A nanobody against a Psychromonas globin

A lysine in a loop stands out at this mostly helical site, where hydrophobic side chains lie among charged ones. The target is a globin from Psychromonas sp. MB-3u-54, and the binder is a nanobody (VHH). All structures and binding effects here are computed predictions, not experimental measurements.

Target sequence: MSFESCEYGVGDNSYTMAGKLSGITKLVDDFYHNMNVFSKSKKIRDMHPSDLSESRKKLSCFLSGWLGGPKLYAEHYGSINIPLAHKHLSVGIEERDAWLLCMQKAIDQQPYEASFKIYLMAQLRVPAERIRMVSGT

Starting nanobody: QVQLVESGGGLVQAEGSLRLSCLVSGDTRYALSMGWYRQAPGKQREFVARISLFGEIEYADSVRGRFTISKDNSKKTLYLQMGSLQPEDTAVYYCRLSSFDDYWGQGTQVTVSS

Structure prediction before any mutation:
């Protein structure tokens, strides 16, 4: 896989490969389902409200713009420093890794190209680590 | 399904060194961390060392400075280099891979004679 995998970050290619908003919504639904059912993600899950509907909407809107699609997070919620908004949480290495585990499983559940699954997991490491780095005091 | 096979244990004199290996086979897509634990006779299994998903390393206080954990992804092998060994390091050493479930090897015996 040569030229095509290098183009995922160009324009809205990643957004399109993720299935646009409807595909991203499916990914996010599967992600939060995994967070609900896996014991290793209990601490991360407990950082969310019992009703996940707003969490799902926020993550879907964020991923839309982050993947090169419409900037839906800014449209609905305004500009915010996402890592800094998590400063008060206790996200350590284990919680970051559990978050990524839930996402890896969710990505594997999607009808994405294999090269895109690898790319997307690699890219998601960045915001996950940013949140861990700023979390806590 | 993941399988873990430890090797490299044995009998060694105090102040000696050993290198343990843990060969990993099977599907590791969901691995979070890998590590070493040990269990001495009559004691509970205790943490020794761990490498996280991003390569962050943690050691138990009793082994910090004497033991070194590492991994070689191309060989699918986790290592524990044990130096300055003491009789209290005598135990069965277990490799662990943390995932949705924890996977454990069968263990390898390390015996440190005085």
């Amino acid at each position: 896989m040569s030229f095509e995998s290098c183009e995922y970050g160009v324009g809205d290619n990643s957004y399109t490969m993720a299935g646009k908003l409807s595909g991203i919504t499916k990914l996010v639904d599967d992600f939060y389902h995994n967070m609900n059912v896996f014991s290793k993600s209990k601490k991360i899950r407990d950082m969310h409200p019992s009703d996940l509907s707003e969490s799902r909407k926020k993550l879907s809107c964020f991923l839309s713009g982050w993947l090169g699609g419409p900037k839906l997070y800014a449209e609905h919620y305004g500009s915010i420093n996402i890592p800094l908004a998590h400063k008060h949480l206790s996200v350590g290495i284990e919680e970051r890794d559990a978050w990524l585990l839930c996402m890896q499983k969710a990505i594997d559940q999607q009808p994405y190209e294999a090269s895109f699954k690898i790319y997307l997991m690699a890219q998601l490491r960045v915001p996950a680590e940013r949140i861990r780095m700023v979390s806590g005091t | 399904q993941v399988q873990l096979v430890e090797s490299g244990g044995g009998l060694v004199q105090a102040e000696g060194s050993l290198r343990l290996s843990c060969l990993v086979s099977g599907d590791t897509r969901y691995a979070l961390s890998m590590g070493w634990y040990r269990q001495a006779p009559g004691k509970q299994r205790e943490f020794v060392a761990r490498i996280s998903l991003f390569g962050e390393i943690e050691y138990a206080d009793s082994v910090r400075g004497r033991f070194t954990i590492s991994k070689d992804n191309s060989k699918k092998t986790l290592y524990l280099q044990m130096g300055s060994l003491q009789p209290e390091d005598t135990a069965v050493y277990y490799c662990r891979l943390s995932s949705f479930d924890d996977y454990w090897g069968q263990g390898t015996q390390v015996t440190v004679s005085s």

Numbering runs sequentially along each chain, not by an antibody scheme. At the start, the binder's CDR1 loop lies along the target helix from Asp97 to Asp108, CDR2 covers the area around target Arg96 and Leu100, and CDR3 meets target Phe38 and the loop lysine, Lys40. Each round mutates the best design so far, called the reference.

1. Ser98Asp, in CDR3, yields a binder predicted to grip the target more firmly than the starting design. The serine hydrogen-bonds to target Lys40, whereas the aspartate only grazes it. Direct contact does not explain the gain, though a negative charge near the lysine may attract it. Asp98 is carried forward.

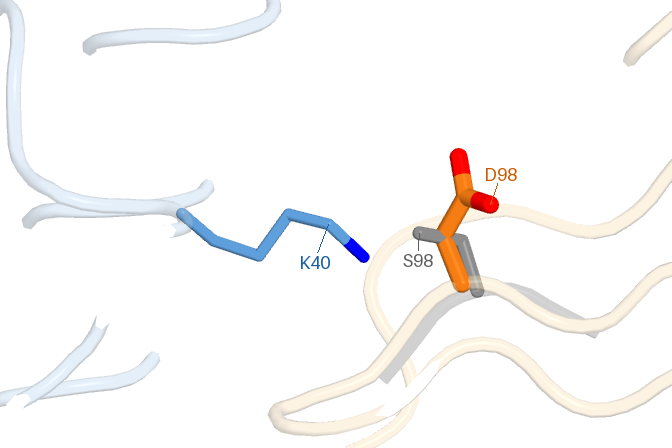
Ser98Asp beside target Lys40, with the old side chain in gray, the new one in orange and the target in blue. Throughout, dashed lines are the polar contacts of just the one model drawn; the text goes by what most predictions agree on, which may be fewer bonds.

2. The mutations are Tyr30Leu in CDR1 and Phe54Leu in CDR2, and the predicted hold is much looser. In the reference, Tyr30 rests against target Leu101, Gln104 and Lys105 and hydrogen-bonds to Asp108, while Phe54 lies against target Arg96, Leu100, Arg125 and Glu129. The mutant cannot be placed reliably on the target. Leucine may be too small to replace these rings, but the two effects cannot be separated. Neither mutation is kept.

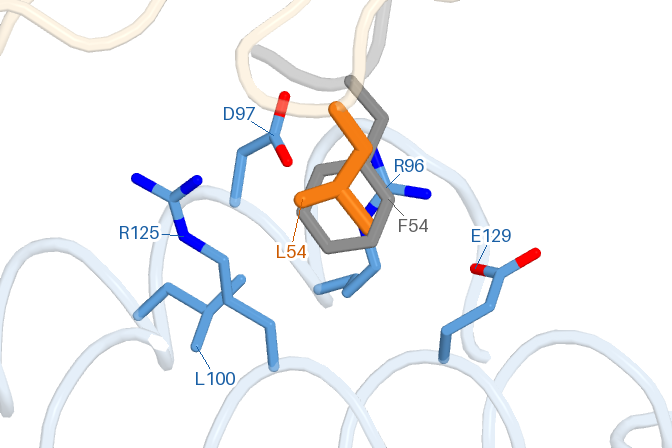
Phe54Leu among target Arg96, Asp97, Leu100, Arg125 and Glu129.

3. Predicted binding after Arg29Tyr and Phe54Gln is far weaker. The first removes a CDR1 salt bridge to target Asp108, and the second puts a polar amide in place of the ring covering target Leu100. No dependable binding arrangement emerges. Loss of Phe54 is shared with the previous round, which makes it a suspect without proving the case. The reference stands.

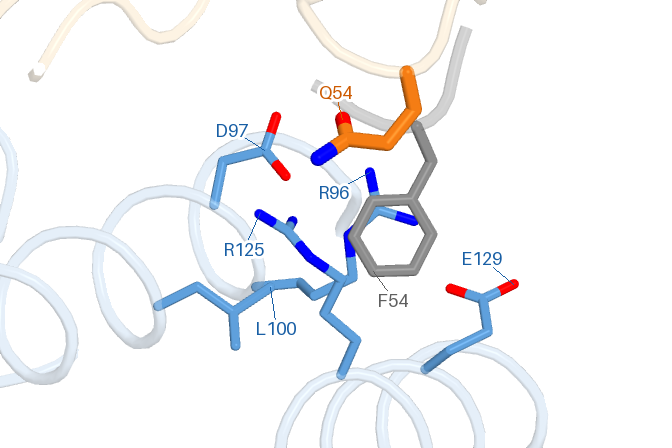
Phe54Gln with target Arg96, Asp97, Leu100, Arg125 and Glu129.

4. Ser99Gly, in CDR3, gives a binder expected to grip about as firmly as the reference. Both residues hydrogen-bond to target Lys40 through the backbone, so the serine side chain appears dispensable. Binder Arg96 is no longer close to the like charge of that lysine, but this brings no evident benefit. The reference keeps its serine.

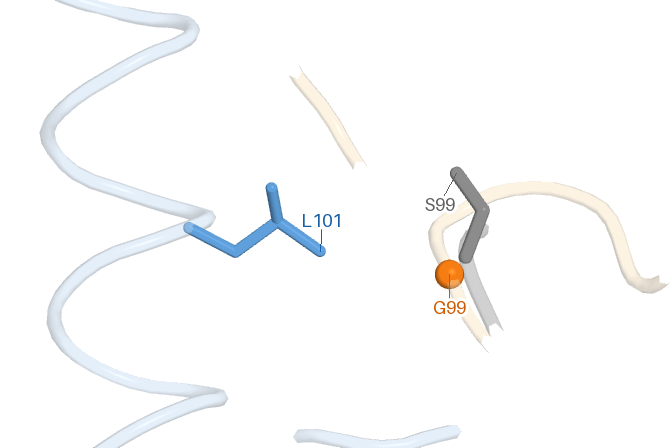
Ser99Gly next to target Leu101.

5. With Glu56Tyr in CDR2, the modelled hold becomes much looser. The glutamate lies against target Ile93 and forms a salt bridge with target Arg96, while the tyrosine variant has no reliable placement. Although Glu56 also sits near the negative Glu129 of the target, its salt bridge probably outweighs that repulsion. The bulky ring may fit poorly as well. Glu56 stays.

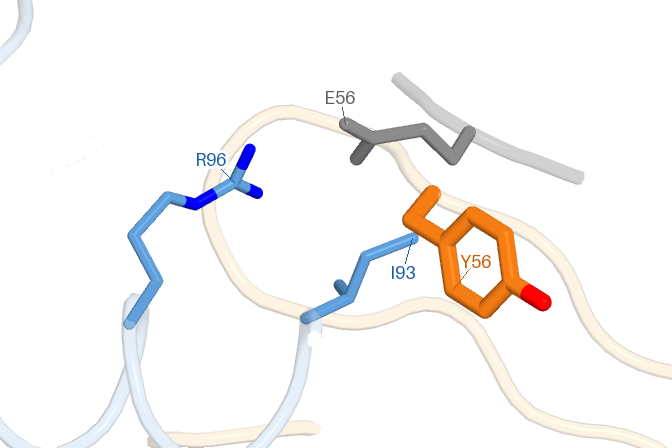
Glu56Tyr beside target Ile93 and Arg96.

6. Binding after Asp101Gln, in CDR3, is predicted to be weaker. The aspartate only brushes target Lys40, and the glutamine makes no lasting contact. Meanwhile, binder Asp98 gains a salt bridge to the lysine and Ser99 loses its backbone hydrogen bond to it. One reading is that negative charge in this loop helps even without close contact. The mutation is dropped.

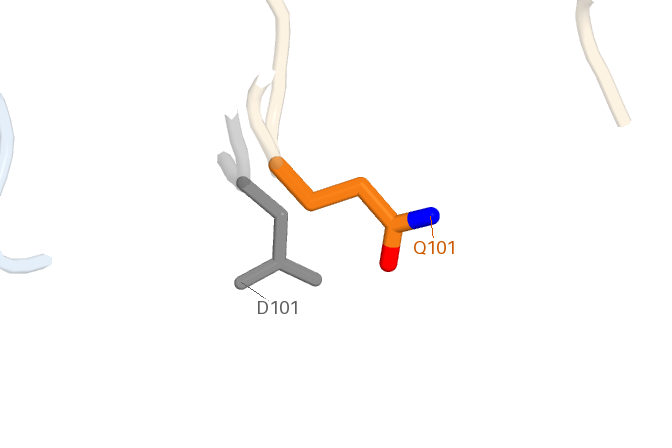
Asp101Gln, with no target residue near enough to be drawn.

7. Leu32Thr, in CDR1, yields a binder computed to grip more firmly than the reference. Leucine touches target Lys40, Asp97 and Leu101, and threonine keeps only the contacts with Asp97 and Leu101. A smaller, polar side chain may suit this partly charged surface better. Binder Asp98 gains its salt bridge to Lys40 and Ser99 loses its hydrogen bond, but the same exchange accompanies a loss in round 6, so it cannot by itself explain the gain. Thr32 joins the reference.

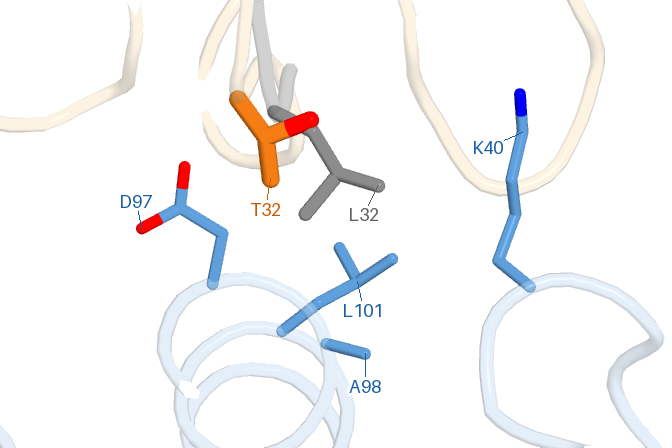
Leu32Thr among target Lys40, Asp97, Ala98 and Leu101.

8. The mutation is Thr32His, and the predicted hold is much looser. Histidine still meets target Asp97 but gives up Leu101, and the return of binder Ser99's backbone bond to target Lys40 does not compensate. Taken with leucine, this suggests that position 32 suits a compact side chain that can still reach the target's Leu101. Thr32 remains.

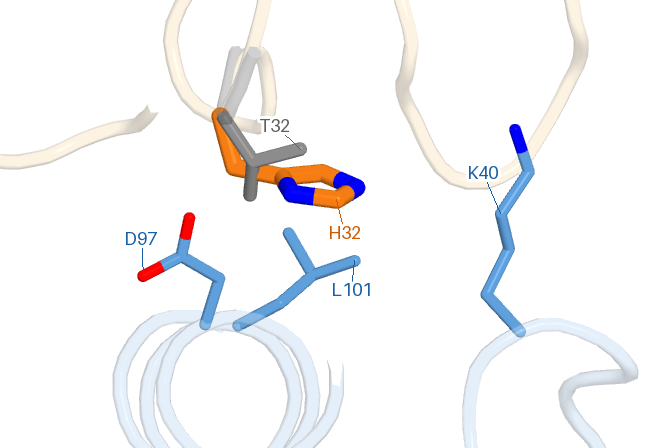
Thr32His with target Lys40, Asp97 and Leu101.

9. Computed binding after Leu53Gly, in CDR2, is far weaker. Leucine sits against target Asp97 and Leu100, with a backbone hydrogen bond to Asp97. Glycine makes only a backbone bond to target Arg125. At target Lys40, binder Asp98's salt bridge gives way to Ser99's backbone bond. The likely costs are lost hydrophobic contact and a more flexible CDR2, and Leu53 is retained.

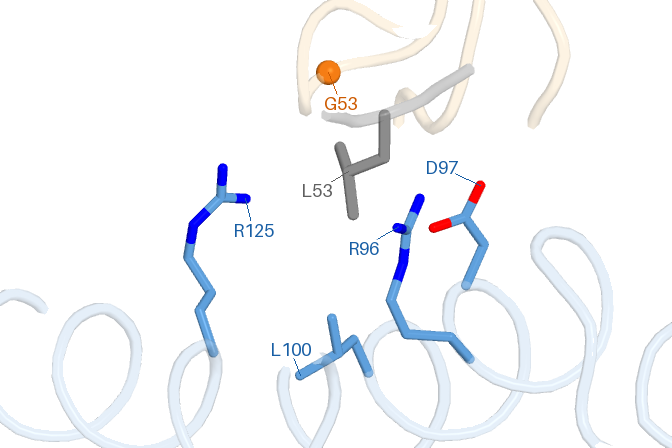
Leu53Gly near target Arg96, Asp97, Leu100 and Arg125.

10. Ser52Arg in CDR2, together with Ser99Gly, gives a binder predicted to grip more firmly. Ser52 hardly reaches the target, whereas arginine extends along target Ile93 and forms a salt bridge with Glu94. Gly99 restores the backbone bond to target Lys40, while binder Asp98 loses its salt bridge and Leu53 its hydrogen bond to target Asp97. Since Ser99Gly alone is neutral in round 4, arginine is the likelier contributor, although that test uses an earlier reference. Both mutations are carried forward.

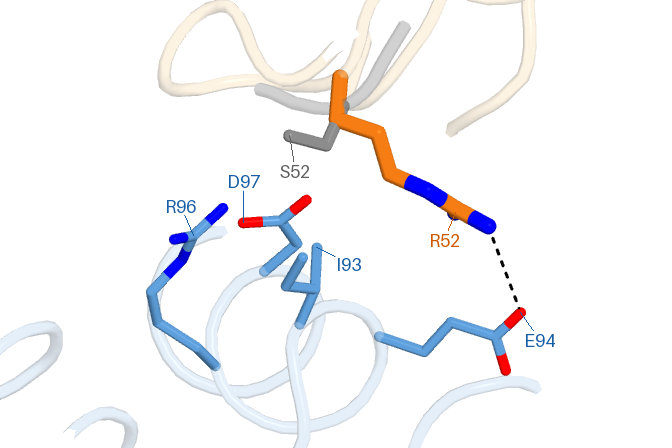
Ser52Arg with target Ile93, Glu94, Arg96 and Asp97.

11. With Asp102Trp in CDR3, the expected hold is much looser. Aspartate forms a salt bridge with target Lys40, while tryptophan finds no stable contact with the target. The lost charge pair is the simplest explanation, and a large side chain offers little if it has no surface to cover. Asp102 stays.

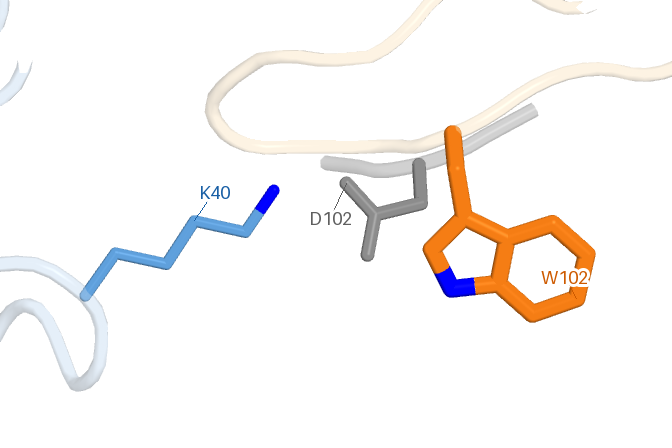
Asp102Trp beside target Lys40.

12. Binding after Phe100Trp, in CDR3, is predicted to be stronger. Tryptophan keeps the phenylalanine's contacts with target Phe38, Leu101 and Lys105, and also reaches Asn34, Val37 and Cys102. Its larger ring system seems to fill a largely hydrophobic patch that phenylalanine only partly covers. Binder Arg96 also ceases to sit near target Lys40. Trp100 enters the reference.

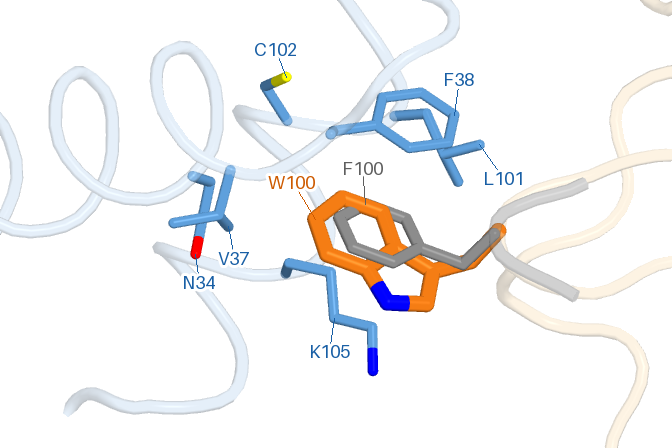
Phe100Trp among target Asn34, Val37, Phe38, Leu101, Cys102 and Lys105.

13. Tyr30Val yields a binder modelled to grip less firmly than the reference. Tyrosine lies along target Leu101, Gln104, Lys105 and Asp108 and hydrogen-bonds to Asp108. Valine merely skims Leu101, Gln104 and Lys105. It appears too short to span this face of the helix, and its side chain cannot form a hydrogen bond. The mutation is discarded.

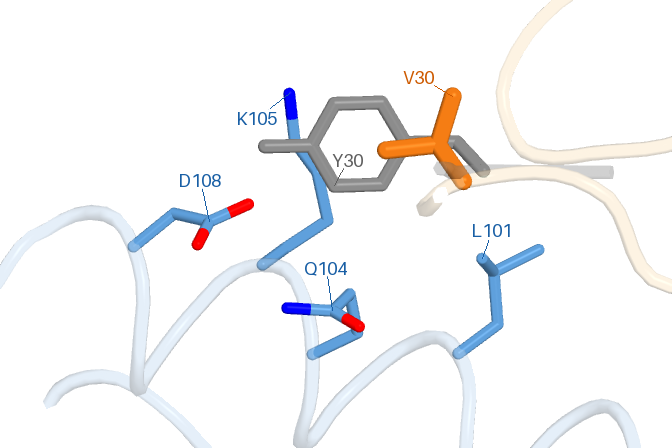
Tyr30Val facing target Leu101, Gln104, Lys105 and Asp108.

14. The mutations are Phe54Ile and Gly99Phe, and the computed hold is much looser. The pair takes the flat ring away from target Leu100 and the neighbouring arginines, and adds bulk where the binder's backbone bonds to target Lys40. The resulting complex is too uncertain for its contacts to be read. Either mutation could be responsible, and neither is kept.

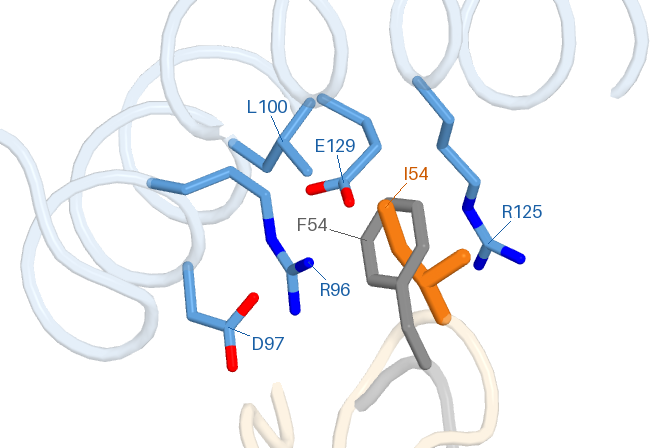
Phe54Ile among target Arg96, Asp97, Leu100, Arg125 and Glu129.

15. Predicted binding after Gly99Asp is far weaker. The backbone bond to target Lys40 survives, but binder Arg96 comes close to that lysine again and Trp100 loses touch with target Val37. These small shifts do not fully explain so large a loss. As serine and glycine are both tolerated, a larger, charged residue may disturb this already acidic loop. Gly99 remains.

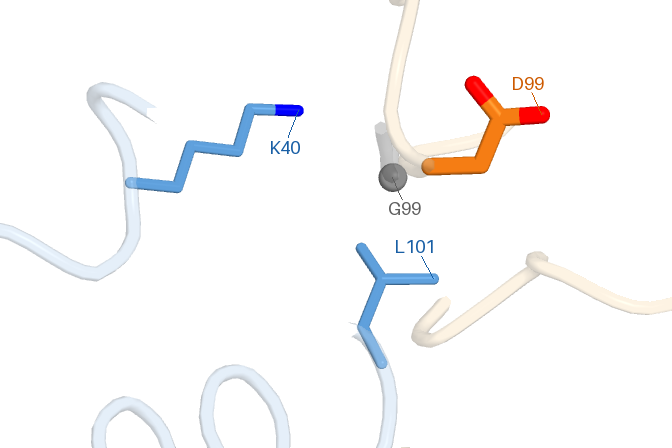
Gly99Asp with target Lys40 and Leu101.

16. Tyr30Leu with Asp98Tyr gives a binder expected to grip less firmly. Leu30 still covers target Leu101, Gln104 and Lys105 but loses Asp108 and the hydrogen bond to it. Tyr98 makes fuller contact with target Lys40 than aspartate does, at the price of the negative charge, and binder Trp100 slips off target Val37. The loss could arise at either position, and the reference is unchanged.

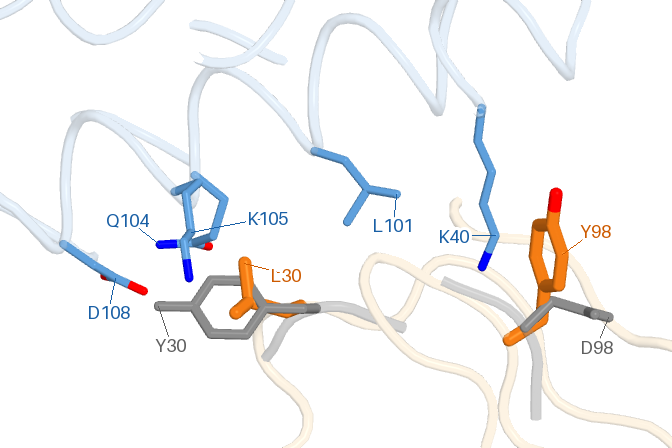
Tyr30Leu and Asp98Tyr with target Lys40, Leu101, Gln104, Lys105 and Asp108.

17. With Tyr30Lys, the predicted hold is looser. The new lysine forms a salt bridge with target Asp108 and touches Lys105, but abandons Leu101 and Gln104. Binder Trp100 again loses target Val37. A charge pair apparently cannot make up for the broad contact of the ring, and Tyr30 stays.

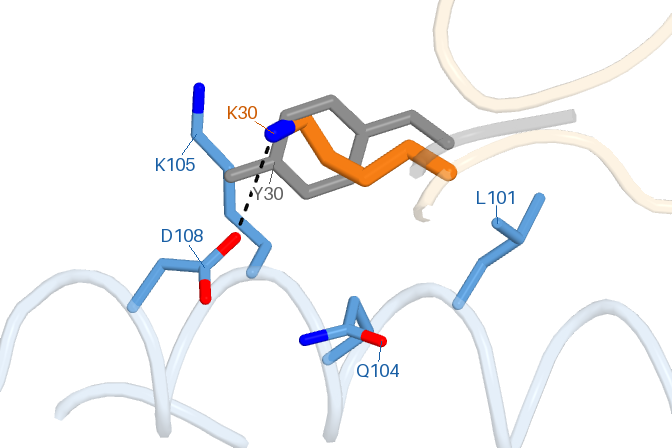
Tyr30Lys beside target Leu101, Gln104, Lys105 and Asp108.

18. Modelled binding after Tyr30Ile is weaker. Of the tyrosine's contacts, isoleucine retains only a light touch on target Leu101, and binder Asp27 now lies near the like charge of target Asp108. Like the other replacements at this position, it seems to lack tyrosine's combination of a broad surface and a polar tip. The mutation is not kept.

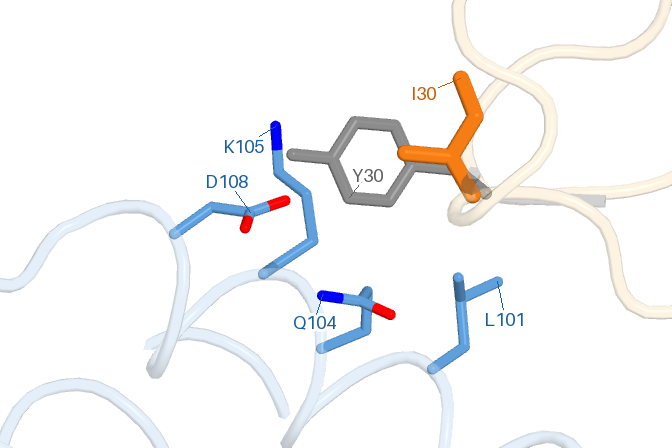
Tyr30Ile facing target Leu101, Gln104, Lys105 and Asp108.

The best design overall is the reference set in round 12, which carries Leu32Thr, Ser52Arg, Ser98Asp, Ser99Gly and Phe100Trp. It is predicted to bind far more strongly than the starting nanobody, and its interface is modelled with confidence.

Final nanobody: QVQLVESGGGLVQAEGSLRLSCLVSGDTRYATSMGWYRQAPGKQREFVARIRLFGEIEYADSVRGRFTISKDNSKKTLYLQMGSLQPEDTAVYYCRLDGWDDYWGQGTQVTVSS

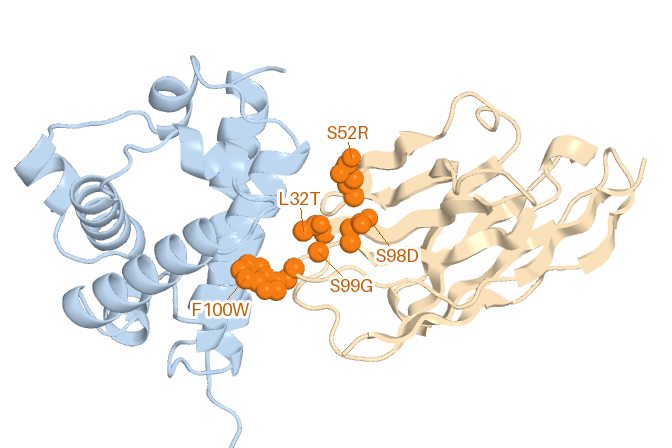
The whole final complex, with the target in pale blue, the binder in pale orange and the side chains that differ from the start as orange spheres.

Against this target, the predictions favor aromatic and hydrophobic side chains over the surface around target Leu100 and Leu101. Binder position 100 does better with tryptophan, which reaches target Val37 and Cys102. Position 30 prefers tyrosine, which both covers the helix and bonds to target Asp108, and position 32 prefers a compact threonine. Leu53 and Phe54 cover target Leu100, although the case for Phe54 rests on its contacts and on double mutations alone.

Around these residues, the predictions favor complementary charges. Binder Arg52 pairs with target Glu94, Glu56 with target Arg96, and Asp102 with target Lys40. Arg29 pairs with target Asp108, but is never tested alone. Aspartates at binder positions 98 and 101 also appear helpful near Lys40, while position 99 bonds through its backbone and is best kept small and neutral.

The changes to avoid are those that remove these charge pairs, strip the side chain from binder position 53, place histidine at 32 or aspartate at 99, or trade Tyr30 for an aliphatic residue or lysine. Added bulk is favored where it keeps existing contacts and reaches new target surface.